Side-chain substitutions in a nanobody against thiaminase-2

The target was thiaminase-2 from Actinomycetes, an enzyme of thiamine metabolism. The site was a largely helical surface bordered by a short loop and the C-terminal tail.

Target sequence: MSLSERLHTVGRPLVDEQLAHPTVAGIAGGDLDERTFASWLEQDYLYLLDYVRVFARLAWQAPPAHLESLIDLAHSTLHEELELHRSLSAEFGADLDGASKGPVCRAYTSWLIAAAADYGEGLAAVYPCMWGYSTLGAELAERAAAAGPRYRRWIETYSDPGFAELTRHVAGMLEESGVDPERAEELFLQGMRFEVDFWTVPE

Starting nanobody: QVQLVESGGGLVQPGGRLRLSCAASGFTFDEANMQWYRQSPGTERELVAAIIISVDFTDYGDSVKGRFTISRDNAKTTVYLEMNSLKPEDTATYYCSALYNSKYYWGRGTQVTVSS

Co-folded model of the target and the binder:
Amino acid sequence: MSLSERLHTVGRPLVDEQLAHPTVAGIAGGDLDERTFASWLEQDYLYLLDYVRVFARLAWQAPPAHLESLIDLAHSTLHEELELHRSLSAEFGADLDGASKGPVCRAYTSWLIAAAADYGEGLAAVYPCMWGYSTLGAELAERAAAAGPRYRRWIETYSDPGFAELTRHVAGMLEESGVDPERAEELFLQGMRFEVDFWTVPE
Amino acid sequence: QVQLVESGGGLVQPGGRLRLSCAASGFTFDEANMQWYRQSPGTERELVAAIIISVDFTDYGDSVKGRFTISRDNAKTTVYLEMNSLKPEDTATYYCSALYNSKYYWGRGTQVTVSS
């Protein structure tokens, strides 16, 4: 059993927990309160700014075989995913410039940055976001027949086969990193718990 | 149904120690993200410490790191905050919070006063 297969097995219940989360169910049904989605966009925007920094920190440490991929991940996050958030924020009235991190966002980003001090551990820490969203997007695309046009664009971004391919590529780099499998699982489960909790926007 | 009851606050001299308790009920304790916050008059509520019980993760605010320790007792469904080397600026109302089942819950708070 590969490391990624092991992680997907233990992570599956937390993807299921995300699917059951009221915010995610609201996206899938097209009836999520717009202020809730705007608040989520604010938190995720702040998260993604640090996620770019984490990829840059990993790129600094990367063996030659992984370097291009990590630079590409940092670049695509900065120019594609953050731009999606800016576009959706304009549509939903999110205030990206005025937002501050809620407690989950603060803990999650601090944890990511700390984990990135070690290359293999940093890869294990970034993997929950990629695998979680890729898996979630695929499931939502199959279930979200009634999702309105405003939430469909978000779903389509994460259900895109290109994102699934990037996710598999990161899994390959994680397996090649030499990370201790038990440590990788610990970090992965911590990240998956952050992913679930992140869906509850700050009050 | 969810209840969080803080205790252990009081008056203590600078350099002193206190242990706060948060007795939790009405939810599956080992599935919660438990937190301590504090608030002084005229300030915003500030995260002091957090524990995600299911994955044994802890985090601390910068101003308390190294002095405060969050811990739990699953059998008693209780979270603790051990507060060492207390300073006058630690004076605040301390609140227990739980993120559980997609919602935040709050206790009523306990007062900590650090003064000569």
């Amino acid at each position: 059993m590969s490391l990624s297969e092991r992680l997907h097995t233990v992570g599956r219940p937390l993807v299921d927990e995300q699917l059951a989360h009221p915010t995610v169910a609201g996206i899938a049904g097209g009836d999520l309160d717009e202020r809730t989605f705007a608040s989520w966009l604010e938190q995720d925007y702040l998260y993604l700014l640090d996620y770019v920094r984490v990829f840059a920190r990993l790129a600094w440490q990367a063996p030659p075989a992984h370097l291009e991929s990590l630079i590409d991940l940092a670049h695509s996050t900065l120019h594609e995913e953050l731009e999606l958030h800016r576009s959706l924020s304009a549509e939903f009235g999110a205030d990206l410039d005025g937002a501050s991190k809620g407690p989950v966002c603060r803990a999650y980003t601090s944890w990511l940055i700390a984990a990135a001090a070690d290359y293999g551990e940093g890869l294990a820490a970034v993997y929950p976001c990629m695998w979680g969203y890729s898996t979630l997007g695929a499931e939502l695309a199959e279930r979200a027949a009634a999702a309105g046009p405003r939430y469909r664009r978000w779903i389509e971004t994460y259900s895109d086969p290109g994102f699934a391919e990037l996710t598999r590529h990161v899994a390959g780099m994680l397996e090649e990193s030499g990370v201790d499998p038990e440590r990788a699982e610990e970090l992965f489960l911590q990240g998956m718990r952050f992913e679930v909790d992140f869906w509850t926007v700050p009050e | 149904q969810v209840q969080l009851v803080e205790s252990g606050g009081g008056l203590v001299q600078p350099g002193g120690r206190l242990r706060l308790s948060c007795a939790a009920s009405g939810f599956t304790f080992d599935e919660a993200n438990m937190q301590w916050y504090r608030q002084s008059p005229g300030t915003e509520r500030e995260l002091v410490a957090a524990i995600i019980i299911s994955v044994d993760f802890t985090d601390y605010g910068d101003s308390v790191k190294g002095r405060f320790t969050i811990s739990r007792d699953n059998a008693k469904t209780t979270v603790y905050l051990e507060m060492n080397s207390l300073k006058p600026e630690d004076t605040a109302t301390y609140y227990c919070s739980a993120l559980y089942n997609s919602k935040y819950y709050w206790g009523r708070g306990t007062q900590v006063t650090v003064s000569s």

All structures and changes in binding were computed, and none was tested by experiment. Residues are numbered sequentially along each chain, without an antibody numbering scheme. Each variant was compared with its parent, the best design up to that point.

In the starting nanobody, CDR1 Asn33 hydrogen-bonded to target Asp197. In CDR2, Ile52, Val55 and Phe57 lay against the target's helices, while Asp59 and the neighboring framework residue Tyr60 engaged target Arg106. CDR3 residues Leu99, Ser102 and Tyr104 gathered around target Thr200, and framework Trp106 hydrogen-bonded to target Glu203.

Asp59Phe, in CDR2, was predicted to diminish binding severely. The aspartate had formed a salt bridge with target Arg106, and with phenylalanine the nanobody could not be placed reliably. Removing the arginine's charge partner was the likely cause.

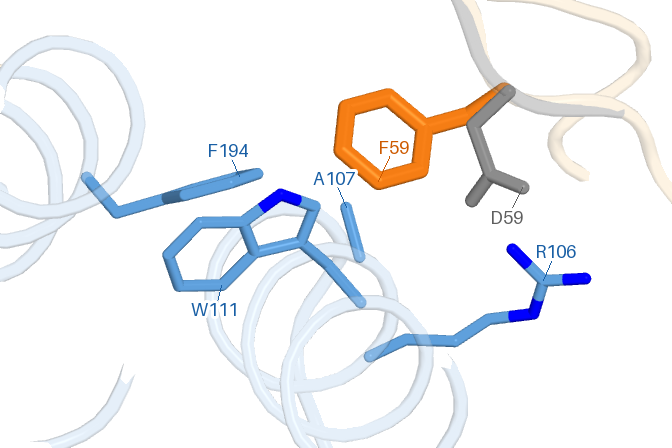
Asp59Phe laid onto the parent's pose, with the old side chain gray, the new one orange, and target Arg106, Ala107, Trp111 and Phe194 blue. Throughout, dashed lines are the polar contacts of just the one model drawn; the text counts only contacts that most of the models share.

Tyr104His, in CDR3, ranked lower than the parent. Tyrosine had rested on target Pro103, Thr200 and Glu203, whereas the smaller, more polar histidine reached only Pro103. The nanobody shifted, gaining CDR2 contacts but losing CDR3 contacts with target His21 and Thr200, apparently a poor exchange.

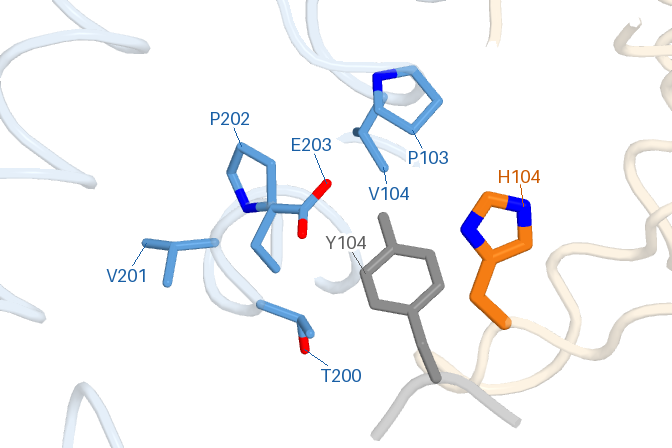
Tyr104His beside target Pro103, Val104 and Thr200 through Glu203.

Asp56Gly, in CDR2, was computed to be unfavorable. Neither residue touched the target consistently, yet the salt bridge from binder Asp59 to target Arg106 disappeared. Glycine may have loosened the loop that positioned it.

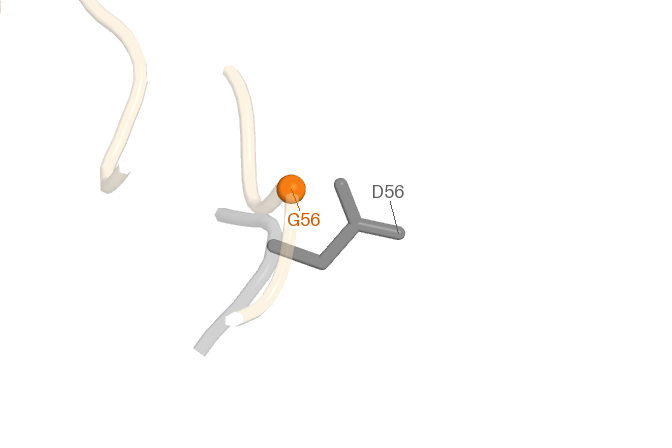
Asp56Gly, with the parent laid onto the new pose and no target residue close enough to draw.

Val55Tyr, also in CDR2, ranked about level with the parent and was not kept. Tyrosine retained valine's contact with target Gln190 and added packing and a hydrogen bond to Trp111. Binder Ser102, however, lost its hydrogen bond to target His21 and its contact with Pro22, perhaps cancelling the gain.

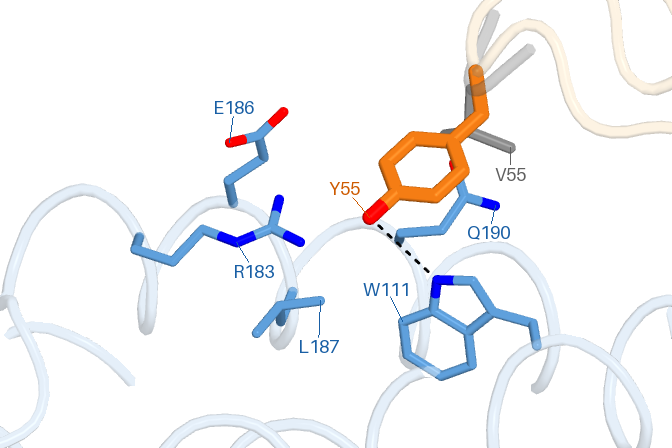
Val55Tyr near target Trp111 and Gln190, with the parent laid onto the new pose.

Asn33Ile in CDR1, paired with Tyr104Phe, was predicted to diminish binding. Isoleucine exchanged the hydrogen bond to target Asp197 for contact with Phe194, and phenylalanine lay on target Pro103 and Val104, away from the tail. The shifted pose added CDR2 packing but broke both polar links to target Arg106. Neither substitution could be blamed alone.

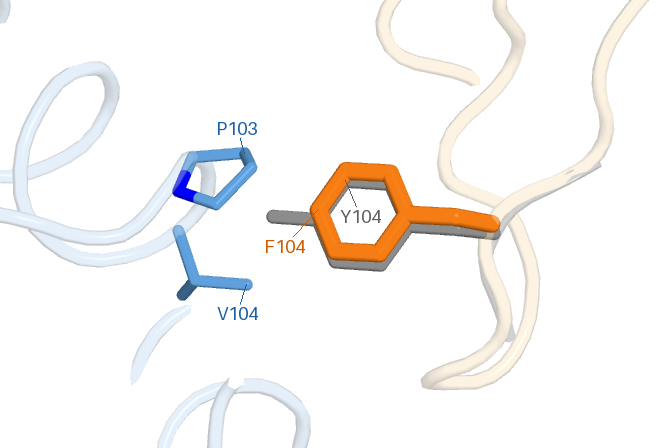
Tyr104Phe beside target Pro103 and Val104, with the parent laid onto the new pose.

Combining Val55Tyr with Asp59Tyr gave a variant that ranked far lower. No dependable binding arrangement emerged to replace the old contacts with target Gln190 and Arg106. Since Val55Tyr alone had been neutral, the suspicion fell on position 59, where an aromatic ring had again replaced the carboxylate.

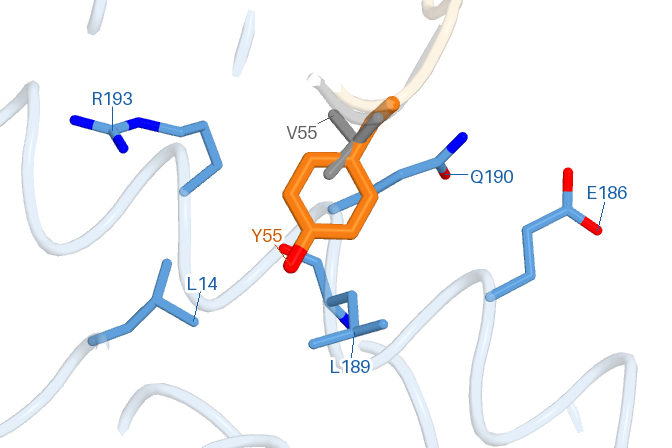
Val55Tyr laid onto the parent's pose, near target Glu186, Gln190 and Arg193.

Phe57Gln, in CDR2, was predicted to boost binding, and this variant became the parent. Phenylalanine had lain against target Ala107, Trp111 and Phe194, while glutamine made no persistent contact. Its neighbors took up the surface: binder Ile52 reached target Ala107, Ser54 reached Arg193, and Val55 reached Trp111. Removing the bulky ring may have let the loop settle better, although CDR3 gave up contacts with target Pro22 and Glu203.

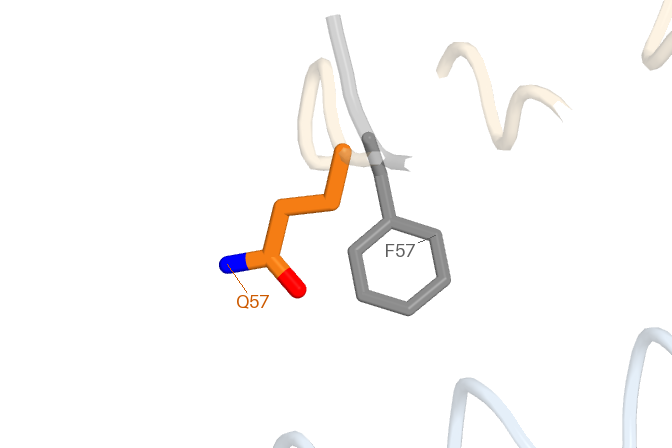
Phe57Gln, with the earlier binder laid onto the new pose and no target residue within drawing distance.

Glu31Asn, in CDR1, ranked below this new parent. It removed a negative charge, but neither side chain had a stable partner on the target, and the contacts did not explain the result.

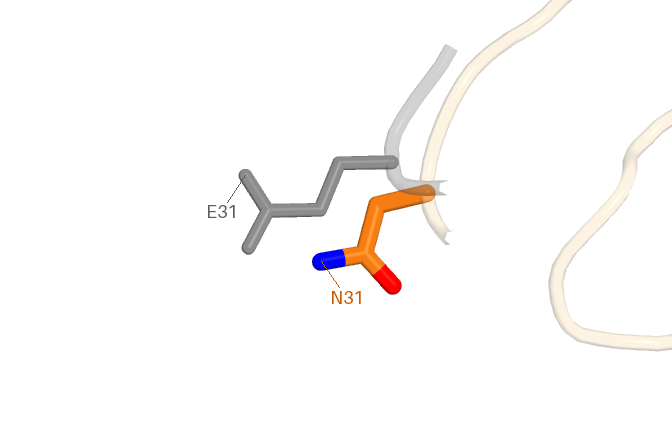
Glu31Asn, with the parent laid onto the new pose and no target residue near enough to show.

Ile52Phe in CDR2 and Ser102Asp in CDR3 together left predicted binding essentially unchanged, so the parent stayed. Phenylalanine kept isoleucine's contact with target Ala107 but traded Phe194 for Pro103 and Val104. Aspartate preserved serine's contact with target His21 and the backbone hydrogen bond to Thr200, and added Pro22. The substitutions may each have been neutral, or may have offset one another.

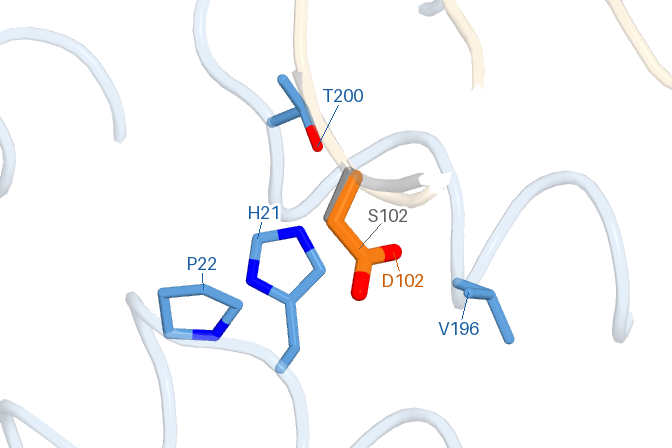
Ser102Asp beside target His21, Pro22, Val196 and Thr200.

Tyr104Val was computed to be strongly unfavorable. In this parent, tyrosine spanned target Pro103, Thr200, Val201 and Pro202, whereas valine only grazed Thr200. Aromatic rings stack well against prolines, and a short, branched side chain presumably could not fill that space.

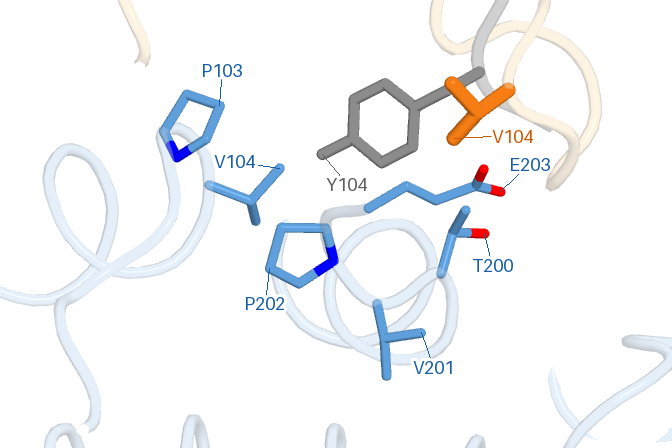
Tyr104Val with target Pro103, Val104 and Thr200 through Glu203.

A variant carrying Asp30Ser in CDR1 and Tyr104Phe ranked lower. Position 30 made no lasting contact before or after, and phenylalanine touched the same target residues as tyrosine. The missing hydroxyl or the lost CDR1 charge could have mattered, but the contacts did not distinguish them.

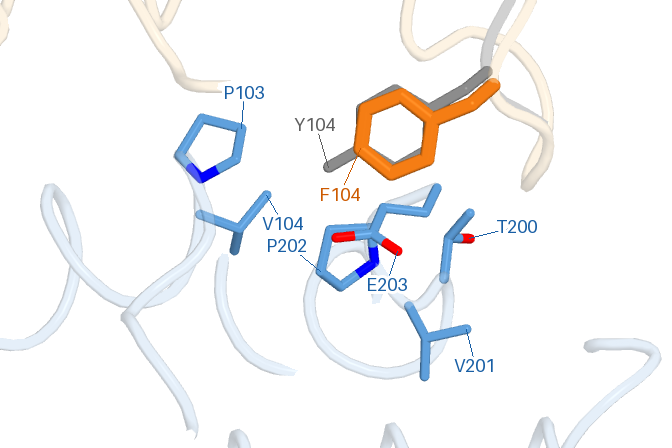
Tyr104Phe alongside target Pro103, Val104 and Thr200 through Glu203.

Ser102Asn ranked higher and was carried forward. Like serine, asparagine lay against target His21 and kept the backbone hydrogen bond to Thr200, while binder Tyr60 lost its backbone hydrogen bond to target Arg106. The larger amide may have fitted the histidine better, though no new contact accounted for the gain.

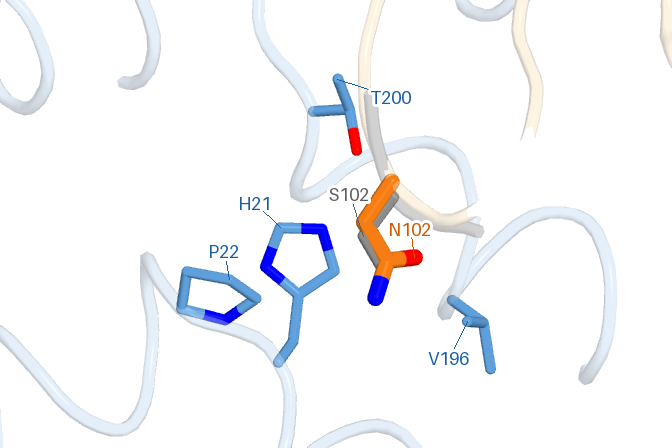
Ser102Asn near target His21, Pro22, Val196 and Thr200.

Asn102Ala with Tyr104Asp was predicted to diminish binding sharply. The original side chains had covered target His21, Pro103 and the tail, and without them no credible complex was obtained. Their effects could not be separated, but replacing the ring with a carboxylate near target Glu203 plausibly added repulsion to lost packing.

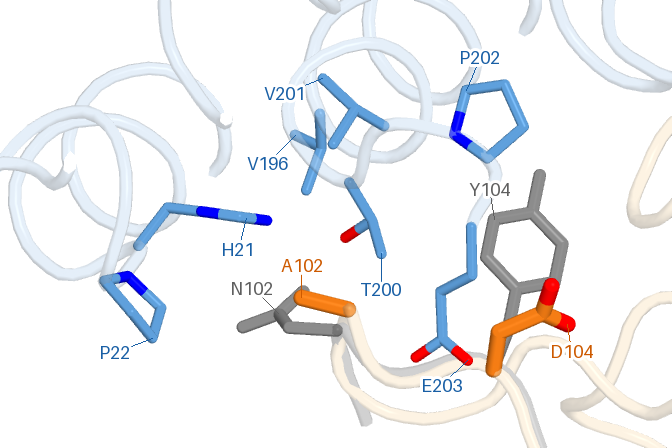
Asn102Ala and Tyr104Asp laid onto the parent's pose, near target His21, Pro22 and Thr200 through Glu203.

Tyr104Leu ranked far below the parent. Leucine lost tyrosine's packing against target Pro103 and Pro202 and merely brushed Thr200, Val201 and Glu203. The return of binder Tyr60's hydrogen bond to target Arg106 did not compensate. As with valine, hydrophobicity seemed no replacement for a broad, flat ring.

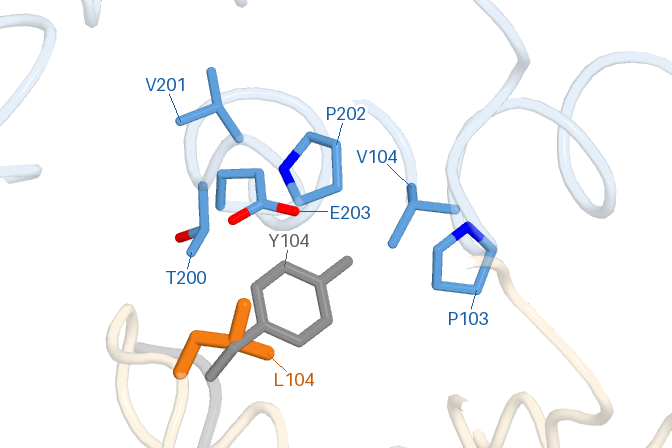
Tyr104Leu beside target Pro103, Val104 and Thr200 through Glu203.

Glu31Asn together with Val55Ile was computed to be favorable, and both entered the parent. Position 31 still had no regular contact. Valine had touched target Trp111, Gln190 and Phe194, while isoleucine kept only Gln190. Binder Ser54 and Tyr104 also shed contacts, but framework Leu47 now leaned on target Arg106, and Tyr60 regained its backbone hydrogen bond there. Because Glu31Asn alone had ranked lower on an earlier parent, Val55Ile or the combination may have improved the seating, though neither was isolated here.

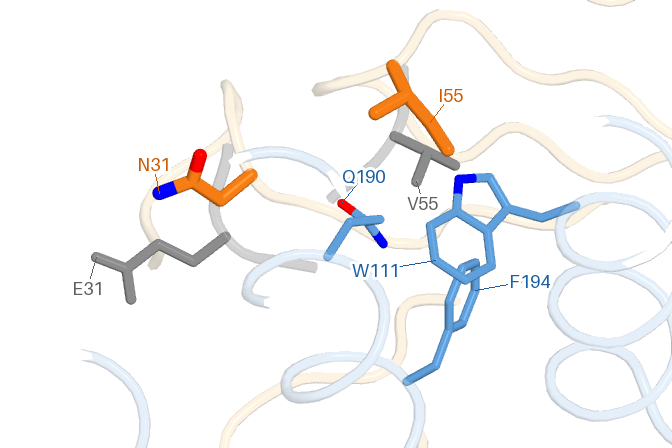
Val55Ile and Glu31Asn, shown with target Trp111, Gln190 and Phe194.

Ser54Ile in CDR2, combined with Asn102Phe, ranked far lower. Serine had skimmed target Gln190, and isoleucine found no steady partner. Phenylalanine kept asparagine's contacts with target His21, Pro22 and Thr200 and extended to Glu17 and Ala20, while binder Ile55 gained target Phe194. The contacts did not explain the drop, although placing hydrophobic groups in exposed or polar surroundings may have been costly.

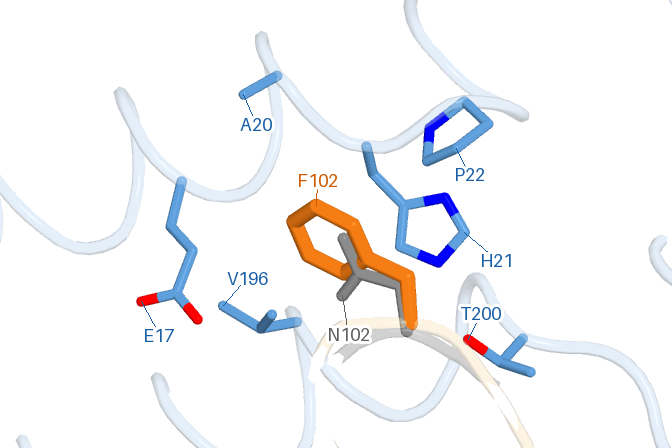
Asn102Phe with target Glu17, Ala20, His21, Pro22 and Thr200.

The best design overall carried Glu31Asn, Val55Ile, Phe57Gln and Ser102Asn. It ranked far higher than the starting nanobody and had a confidently predicted interface, in which binder Gln57 now hydrogen-bonded to the backbone of target Ala107 and binder Gln35 rested on target Pro103.

Final nanobody: QVQLVESGGGLVQPGGRLRLSCAASGFTFDNANMQWYRQSPGTERELVAAIIISIDQTDYGDSVKGRFTISRDNAKTTVYLEMNSLKPEDTATYYCSALYNNKYYWGRGTQVTVSS

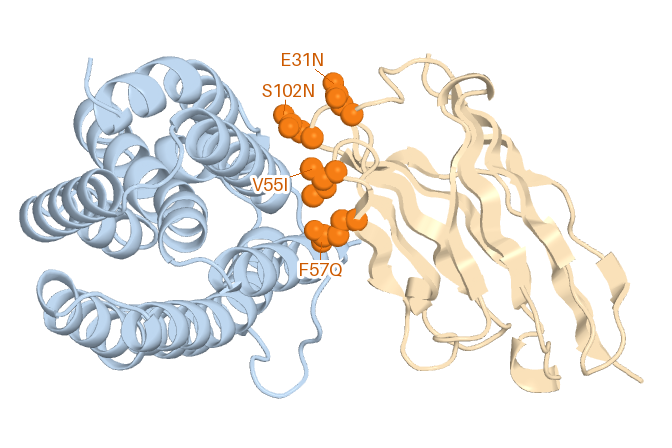
The whole final complex, with the target pale blue, the nanobody pale orange and the substituted side chains as orange spheres.

The predictions favored a binder with two anchors: Asp59 paired with target Arg106, supported by framework Leu47 and Tyr60, and Tyr104 laid between target Pro103 and the tail. Every variant that altered either anchor ranked lower. Against the target's helices, they favored medium-sized aliphatic residues at binder positions 52 and 55, where aromatics brought no net gain, and polar glutamine over phenylalanine at 57. Binder position 102 was best served by a compact polar residue, preferably asparagine, against target His21.

The changes to avoid were aromatics in place of Asp59, smaller or aliphatic side chains in place of Tyr104, glycine at 56, and the hydrophobic pair at 54 and 102. On this surface, predicted binding depended more on preserving the anchors and fitting the residues around them than on adding contacts.